# Designing a nanobody against a Nitrospira KH domain-containing protein

The target was a KH domain-containing protein from Nitrospira.

Target sequence: MEKIGDFVLGRVVKALPDRDSYLILVNGTQPFAVLPKQYADRPYRVKDTISAAVYRLGEMYPVLSQRCPHYIRRISESILRPVLADGEVRIRRVATGLRSPFVKIAVESEEGVDPVRLCVPYGQSYASYTRLLVSFVRYSTDLGRFIRNALAPAPVDRIRRIDVFREEQMARVLVPAECKGYFLGKGGMNVALASKLTSMAIELGTEP

Starting nanobody, numbered sequentially along the chain: EVQLVESGGGLVQAGGSLRLSCVASGINIGKNLMAWYRQPPGNERDWVATILLEFTSYADSVKGRFTVSRDNAKNTLYLQMNSLEPEDTATYYCWDPANRIWGQGTLVTVSS

Predicted complex (target, then binder):
Amino acid sequence: MEKIGDFVLGRVVKALPDRDSYLILVNGTQPFAVLPKQYADRPYRVKDTISAAVYRLGEMYPVLSQRCPHYIRRISESILRPVLADGEVRIRRVATGLRSPFVKIAVESEEGVDPVRLCVPYGQSYASYTRLLVSFVRYSTDLGRFIRNALAPAPVDRIRRIDVFREEQMARVLVPAECKGYFLGKGGMNVALASKLTSMAIELGTEP
Amino acid sequence: EVQLVESGGGLVQAGGSLRLSCVASGINIGKNLMAWYRQPPGNERDWVATILLEFTSYADSVKGRFTVSRDNAKNTLYLQMNSLEPEDTATYYCWDPANRIWGQGTLVTVSS
């Protein structure tokens, strides 16, 4: 039985127009699953082979996603294996906007090593398997530093102050008014992904 | 242009082993989802195995006997077939679903 988080390989059996989805025959166990088009990385045709993760359990079939954190982590573990296998780099967190190609991946390493620099060359490999737009950021146990890192590619050196309120699981990030758009990102996606990545509600404030 | 060339087929006795190769050009086999299919005489092509990165999946009829692998340096996909049965007799094809390209196929005949 497939469970949430399972990585699956499968084949498109048919389109399900009434559900805006694809019916997938899952290889290996041969149960059916459903891949909603909004969670697919591209259009598919019958007989196409796909990879995905189980995102949730539906009434009749498991629901798959190519945009959920479990899927992204499993693909990332393979793509980044050359740097993960040595133990130099670890993937700590993954944040996705379930209907969006944008992904943030928090990585860490032992001291003296820049884990983001080690991962960036592999970013182009994601295009071979997915249409994802991946940003690697450095994980930190210092929550203020982690929040700053997670807001990249916004101009994080322009952040004036970060106030962390651990009990409320929120942070206030003060930026110059002219920079607010960069921190929000398209449709607010940059700040939303940073919030998911850090598990903090990030509120942007401005100064004149 | 993408091209796939299978080799390694032949006549083998039941219980024997055979390794098929599929040499790819025009794609990076290590970064693509790739599959093996087989077509028994007088039948449709049946799925055999799929590989993506290190993830593999097999049809129930070959599970435990067949292993799909690849050598990225040689841009080559392999199918190791052990404990062959007469029912494994088929033309074997490698398949690139992203470009929808089949190889020419290699015939495997398993005799009693």

Every structure and binding effect described here was computed, and none was measured.

## 1. A98R

We began in the nanobody's CDR3, where Ala98 had no lasting contact with the target. Arginine there was predicted to stabilize the complex. It hydrogen-bonded to the backbone of target Ala127 and Ser128, so its reach probably paid off despite the like charge of target Arg131 nearby. This variant became the baseline.

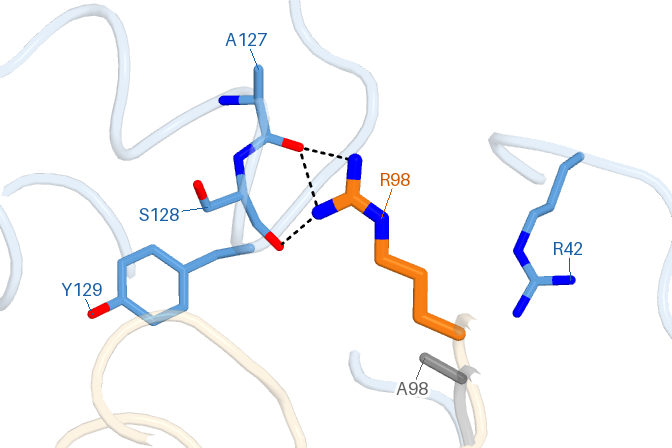
A98R near target Ala127 and Ser128, with the old side chain gray, the new one orange and target residues blue. Throughout, dashed lines are the polar contacts of just the one model drawn; some don't hold up in repeat predictions, and the text doesn't count them.

## 2. L52A

In CDR2, Leu52 rested against target Leu9 and Tyr129. Trimming it to alanine left predicted affinity essentially unchanged. Ala52 only grazed the target, but nanobody Asn32, Leu33 and Leu53 gained contacts that may have compensated. The baseline kept leucine.

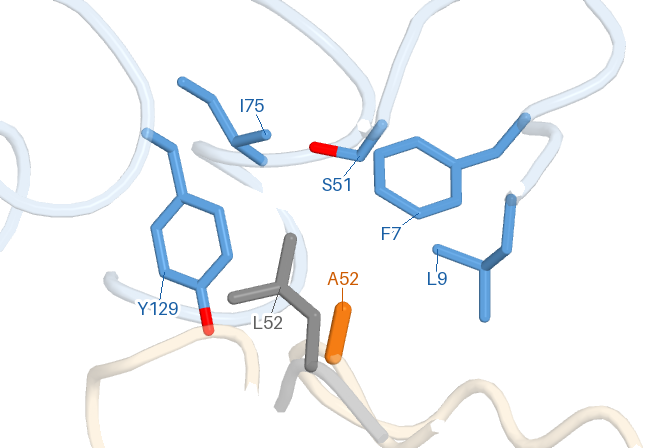
L52A with target Phe7, Leu9 and Tyr129.

## 3. P97Q

Pro97, in CDR3, leaned on target Thr49. With glutamine, predicted affinity rose sharply. Gln97 lay along target Asp48 and Thr49, hydrogen-bonding to the former and to the backbone of the latter. A neutral amide can both donate and accept hydrogen bonds, which likely suited this polar strand. P97Q joined A98R in the baseline.

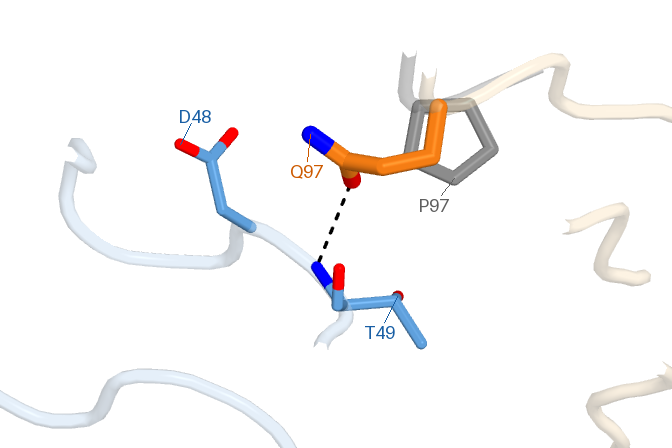
P97Q beside target Asp48 and Thr49.

## 4. Q97E

Next, glutamate replaced the glutamine that bonded to target Asp48 and Thr49. Predicted affinity fell. Glu97 formed a salt bridge with target Arg42 but gave up both earlier hydrogen bonds, presumably because a charged carboxylate cannot donate them. Glutamine stayed.

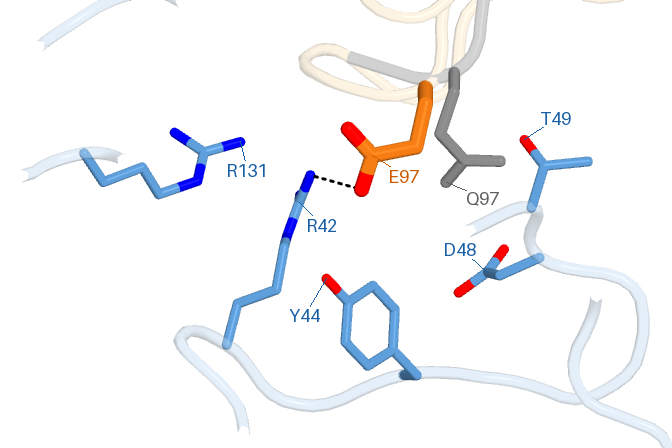
Q97E with target Arg42, Asp48 and Thr49.

## 5. T56W/Q97Y/R100Q

Here three residues changed together. CDR2's Thr56 had brushed target Leu9, Gln97 had held target Asp48 and Thr49, and CDR3's Arg100 had paired with Asp48 while lying against target Arg45. The combination was predicted to destabilize the complex severely and was dropped. No reliable binding arrangement emerged, and we could not assign the loss to any one substitution.

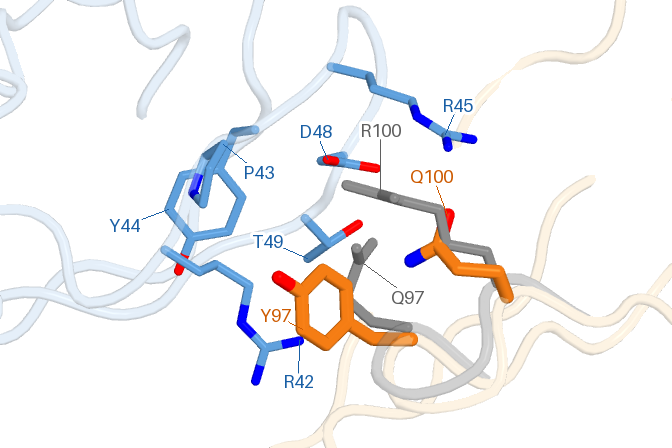
Q97Y/R100Q laid onto the earlier design's pose, near target Arg45, Asp48 and Thr49.

## 6. S57P

Ser57, in CDR2, touched target Leu9. Proline brought a steep fall in predicted affinity, and the nanobody could no longer be placed with confidence. The ring restricts the backbone and removes its amide hydrogen, which may have distorted this segment. Serine remained.

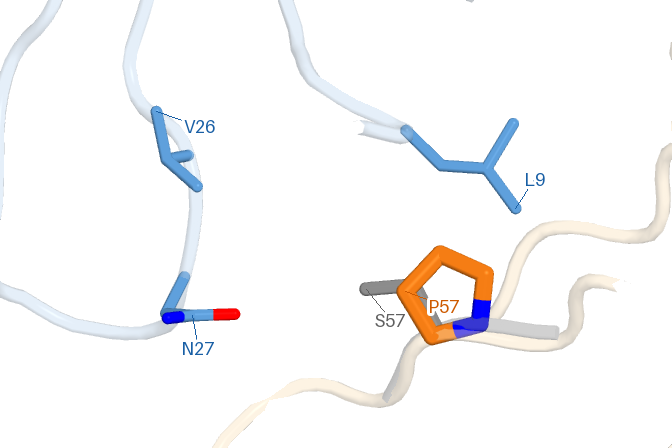
S57P laid onto the earlier design's pose, near target Leu9 and Asn27.

## 7. K31L

In CDR1, Lys31 lay against target Ser128. Leucine was predicted to destabilize the complex strongly, so lysine was retained. Leu31 met target Tyr129 instead, while nanobody Thr50 and Asp60 lost contacts. A long, flexible, polar side chain may suit these serine-bearing helices better, though the contacts did not explain so large an effect.

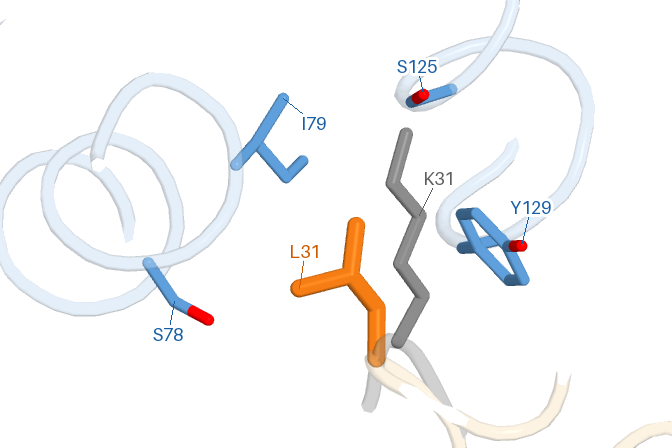
K31L with the old binder laid onto the new pose, near target Ser78, Ser125 and Tyr129.

## 8. L53F/E54H/Q97L

In CDR2, Leu53 contacted target Ser78 and Tyr129, while Glu54 hydrogen-bonded to Ser78 and paired with target Arg81. Both changed along with Gln97, the partner of target Asp48 and Thr49. Predicted affinity fell a long way, and the baseline stood.

Phe53 additionally reached target Ile75 and Ile79, but His54 had only a hydrogen bond to Arg81, and Leu97 sat against target Tyr44 and Asp48 without hydrogen bonding. The lost polar interactions may have outweighed the added hydrophobic contact, although no substitution was tested alone.

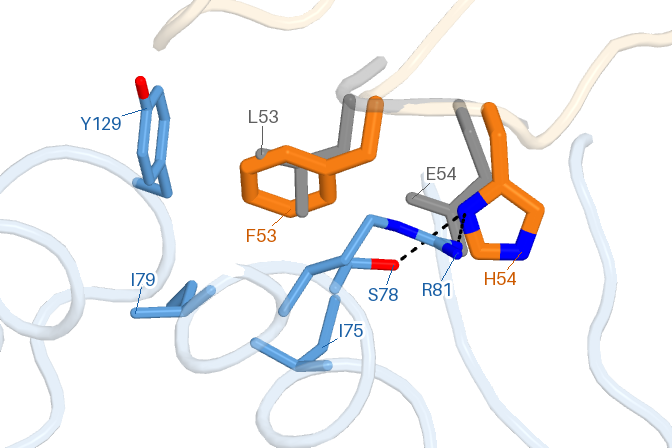
L53F/E54H with target Ile75, Ser78, Ile79, Arg81 and Tyr129.

## 9. Q97D

We returned to Gln97 and its bonds to target Asp48 and Thr49, this time with aspartate. A large drop in predicted affinity ruled the variant out. Asp97 hydrogen-bonded to Thr49 and formed a salt bridge with target Arg42, but its negative charge sat close to Asp48. As with glutamate, the new salt bridge apparently could not make up for putting an acid here.

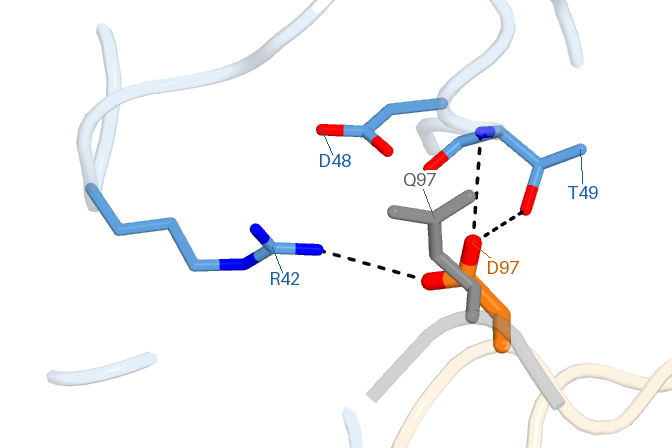
Q97D with target Arg42, Asp48 and Thr49.

## 10. F55L

CDR2's Phe55 nestled against target Phe7, Leu9 and Arg74. Swapping it for leucine was predicted to destabilize the complex greatly, and no dependable pose was found. Leucine is hydrophobic too, so the ring's size and flat shape probably mattered. Phenylalanine was kept.

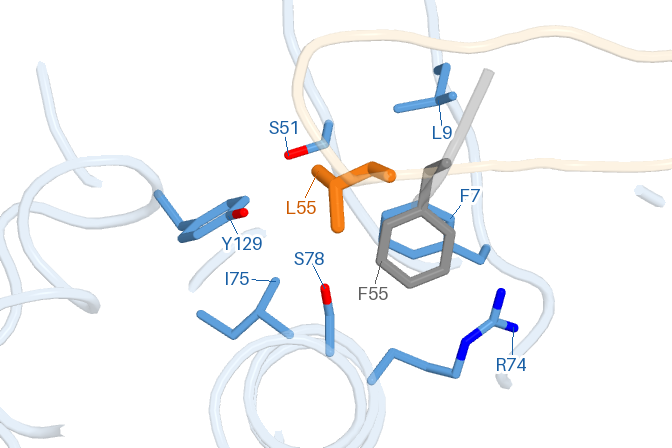
F55L with target Phe7, Leu9 and Arg74.

## 11. F55Y

Tyrosine then added a single hydroxyl to the ring that touched target Phe7, Leu9 and Arg74. Predicted affinity again fell sharply, leaving the baseline in place. Tyr55 kept Phe7 and Leu9 but lost Arg74, and nanobody Gln97 lost its hydrogen bond to target Asp48. Together, these two variants suggested a closely fitted site that prefers an unsubstituted ring.

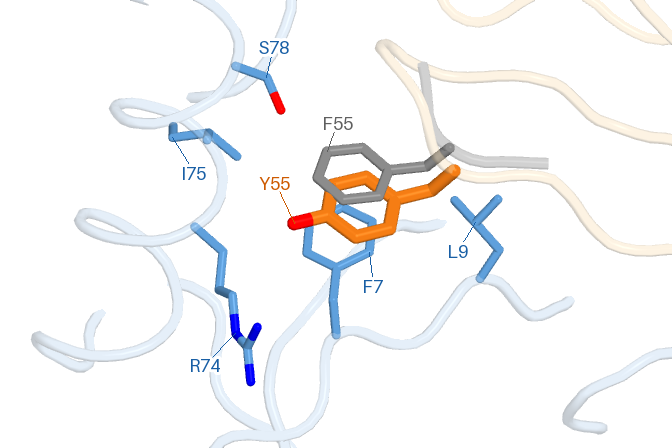
F55Y with target Phe7, Leu9 and Arg74.

## 12. R100W

Arg100 had mixed surroundings: a salt bridge with target Asp48 and a like-charged neighbor in target Arg45. Tryptophan was predicted to destabilize the complex markedly and was not adopted. It spread over target Arg42, Pro43 and Arg45 and hydrogen-bonded to Asp48, but the salt bridge disappeared, as did nanobody Gln97's bond to Asp48. This charged patch may favor an ionic partner over a bulky ring.

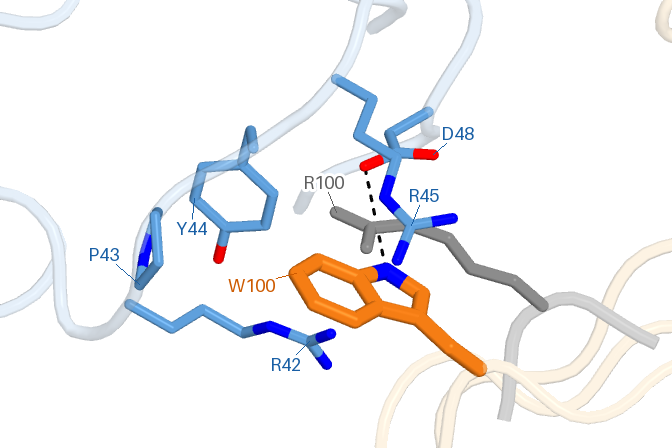
R100W with target Arg42, Pro43, Arg45 and Asp48.

## 13. N32R/L52A/R100D

This variant altered all three CDRs. Asn32 had no persistent target contact, Leu52 rested on target Leu9 and Tyr129, and Arg100 lay by target Arg45 and Asp48. Predicted affinity rose, and all three substitutions entered the baseline.

The nanobody shifted on the target. Arg32 met target Ser128, Ala52 made only glancing contact, and Asp100 formed salt bridges with target Arg42 and Arg45. Nanobody Lys31 moved to hydrogen-bond with target Ser78, while Phe55 left target Arg74. Turning repulsion from Arg45 into attraction was a plausible contribution, but only L52A had been tested alone, with little effect, so the credit belonged to the set.

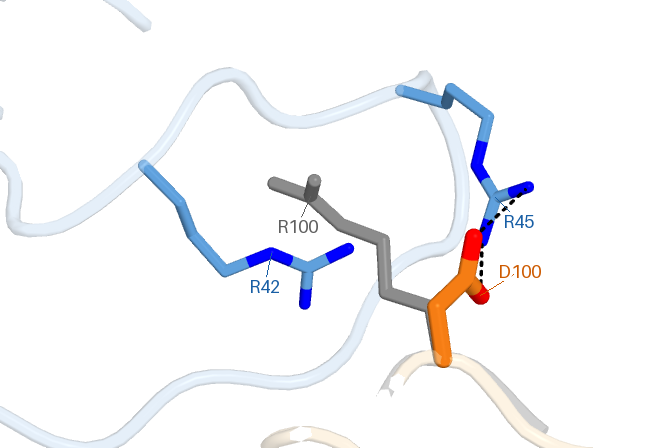
R100D with the old binder laid onto the new pose, beside target Arg42 and Arg45.

## 14. L33V

CDR1's Leu33 now spanned target Thr49, Ile50 and Ser51. With valine, predicted affinity fell steeply and the binding position became uncertain. The shorter, beta-branched side chain may have been unable to reach along that strand. Leucine stayed.

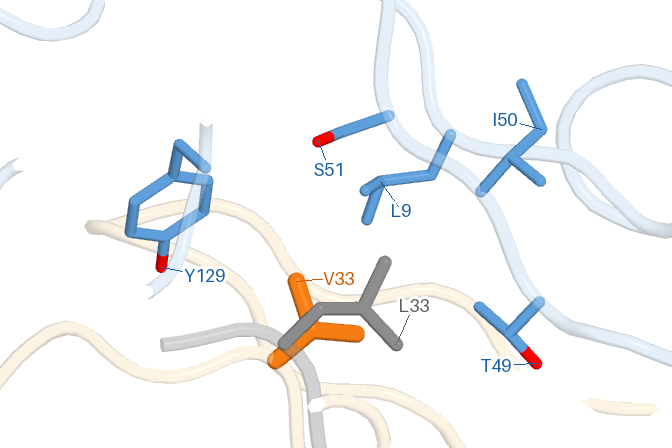
L33V with target Thr49, Ile50 and Ser51.

## 15. L53Q

Leu53 sat among target Phe7, Ile75, Ser78 and Tyr129. Glutamine was predicted to destabilize the complex heavily, with no trustworthy pose to inspect. Placing a polar amide in this largely hydrophobic cluster was the likely cost. The baseline was unchanged.

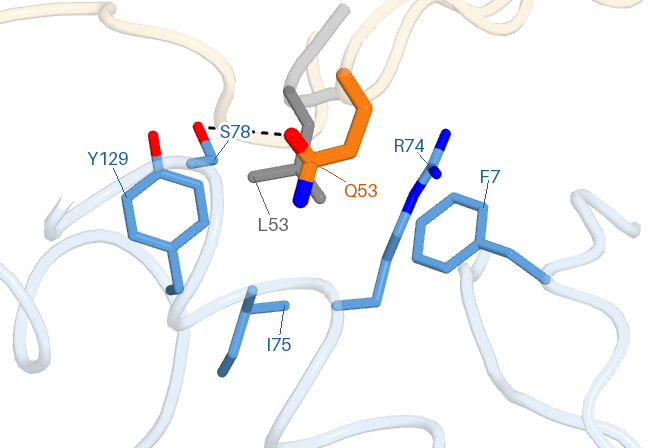
L53Q with target Phe7, Ile75, Ser78 and Tyr129.

## 16. A52L/R98L/D100R

Two positions reverted here, while Arg98 became leucine. Ala52 had skimmed the target, Arg98 had bonded to the backbone of target Ala127 and touched Ser128 and Arg131, and Asp100 had paired with target Arg42 and Arg45. The result was a large fall in predicted affinity, and the variant was discarded.

Leu52 regained target Leu9 and Tyr129, but Leu98 made little contact, and Arg100 returned to Asp48 and the like-charged Arg45. Losing the backbone hydrogen bond and the paired salt bridges may both have hurt, though their effects could not be separated.

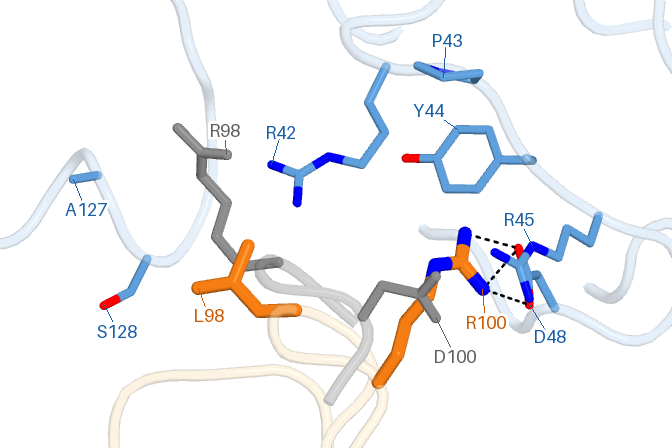
R98L/D100R with target Arg42, Arg45, Asp48, Ala127 and Ser128.

## What this target wants from a binder

The best design was variant 13, carrying N32R/L52A/P97Q/A98R/R100D. Its modelled interface was confident, and its predicted affinity was far above that of the starting nanobody.

Final sequence: EVQLVESGGGLVQAGGSLRLSCVASGINIGKRLMAWYRQPPGNERDWVATIALEFTSYADSVKGRFTVSRDNAKNTLYLQMNSLEPEDTATYYCWDQRNDIWGQGTLVTVSS

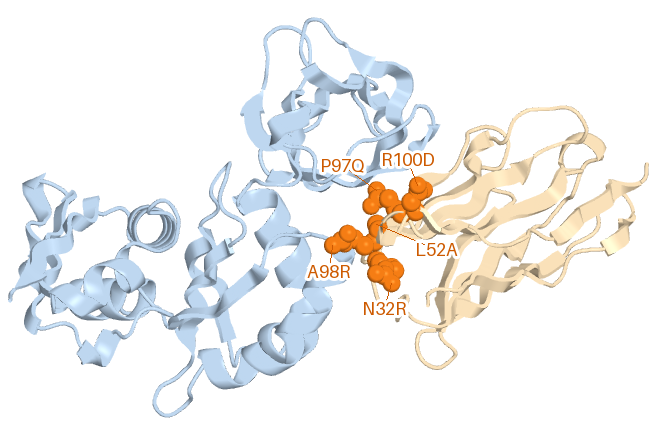
The whole final complex, with the target pale blue, the nanobody pale orange and side chains that differ from the start as orange spheres.

The predictions favored well-fitted hydrophobic side chains in CDR1 and CDR2: Leu33 along target residues 49 to 51, Leu53 among target Phe7, Ile75 and Tyr129, and Phe55 against target Phe7 and Leu9. Position 52 accepted leucine or alanine. Beside them, polar Lys31 and Glu54 bonded to target Ser78.

In CDR3, they favored a neutral amide at 97 by target Thr49 and an arginine at 98 reaching the backbone of target Ala127. Asp100, facing target Arg42 and Arg45, and CDR1's Arg32, against target Ser128, were supported only in combination. Framework residues Tyr37 and Glu44 to Trp47 also contacted the target, mainly at Lys47 and Thr49, but were never varied.

The predictions argued against acids at nanobody position 97, leucine at 31, valine at 33, glutamine at 53, leucine or tyrosine at 55, proline at 57 and tryptophan at 100. A new salt bridge or a broader contact was no guarantee of higher predicted affinity when it displaced interactions already in place.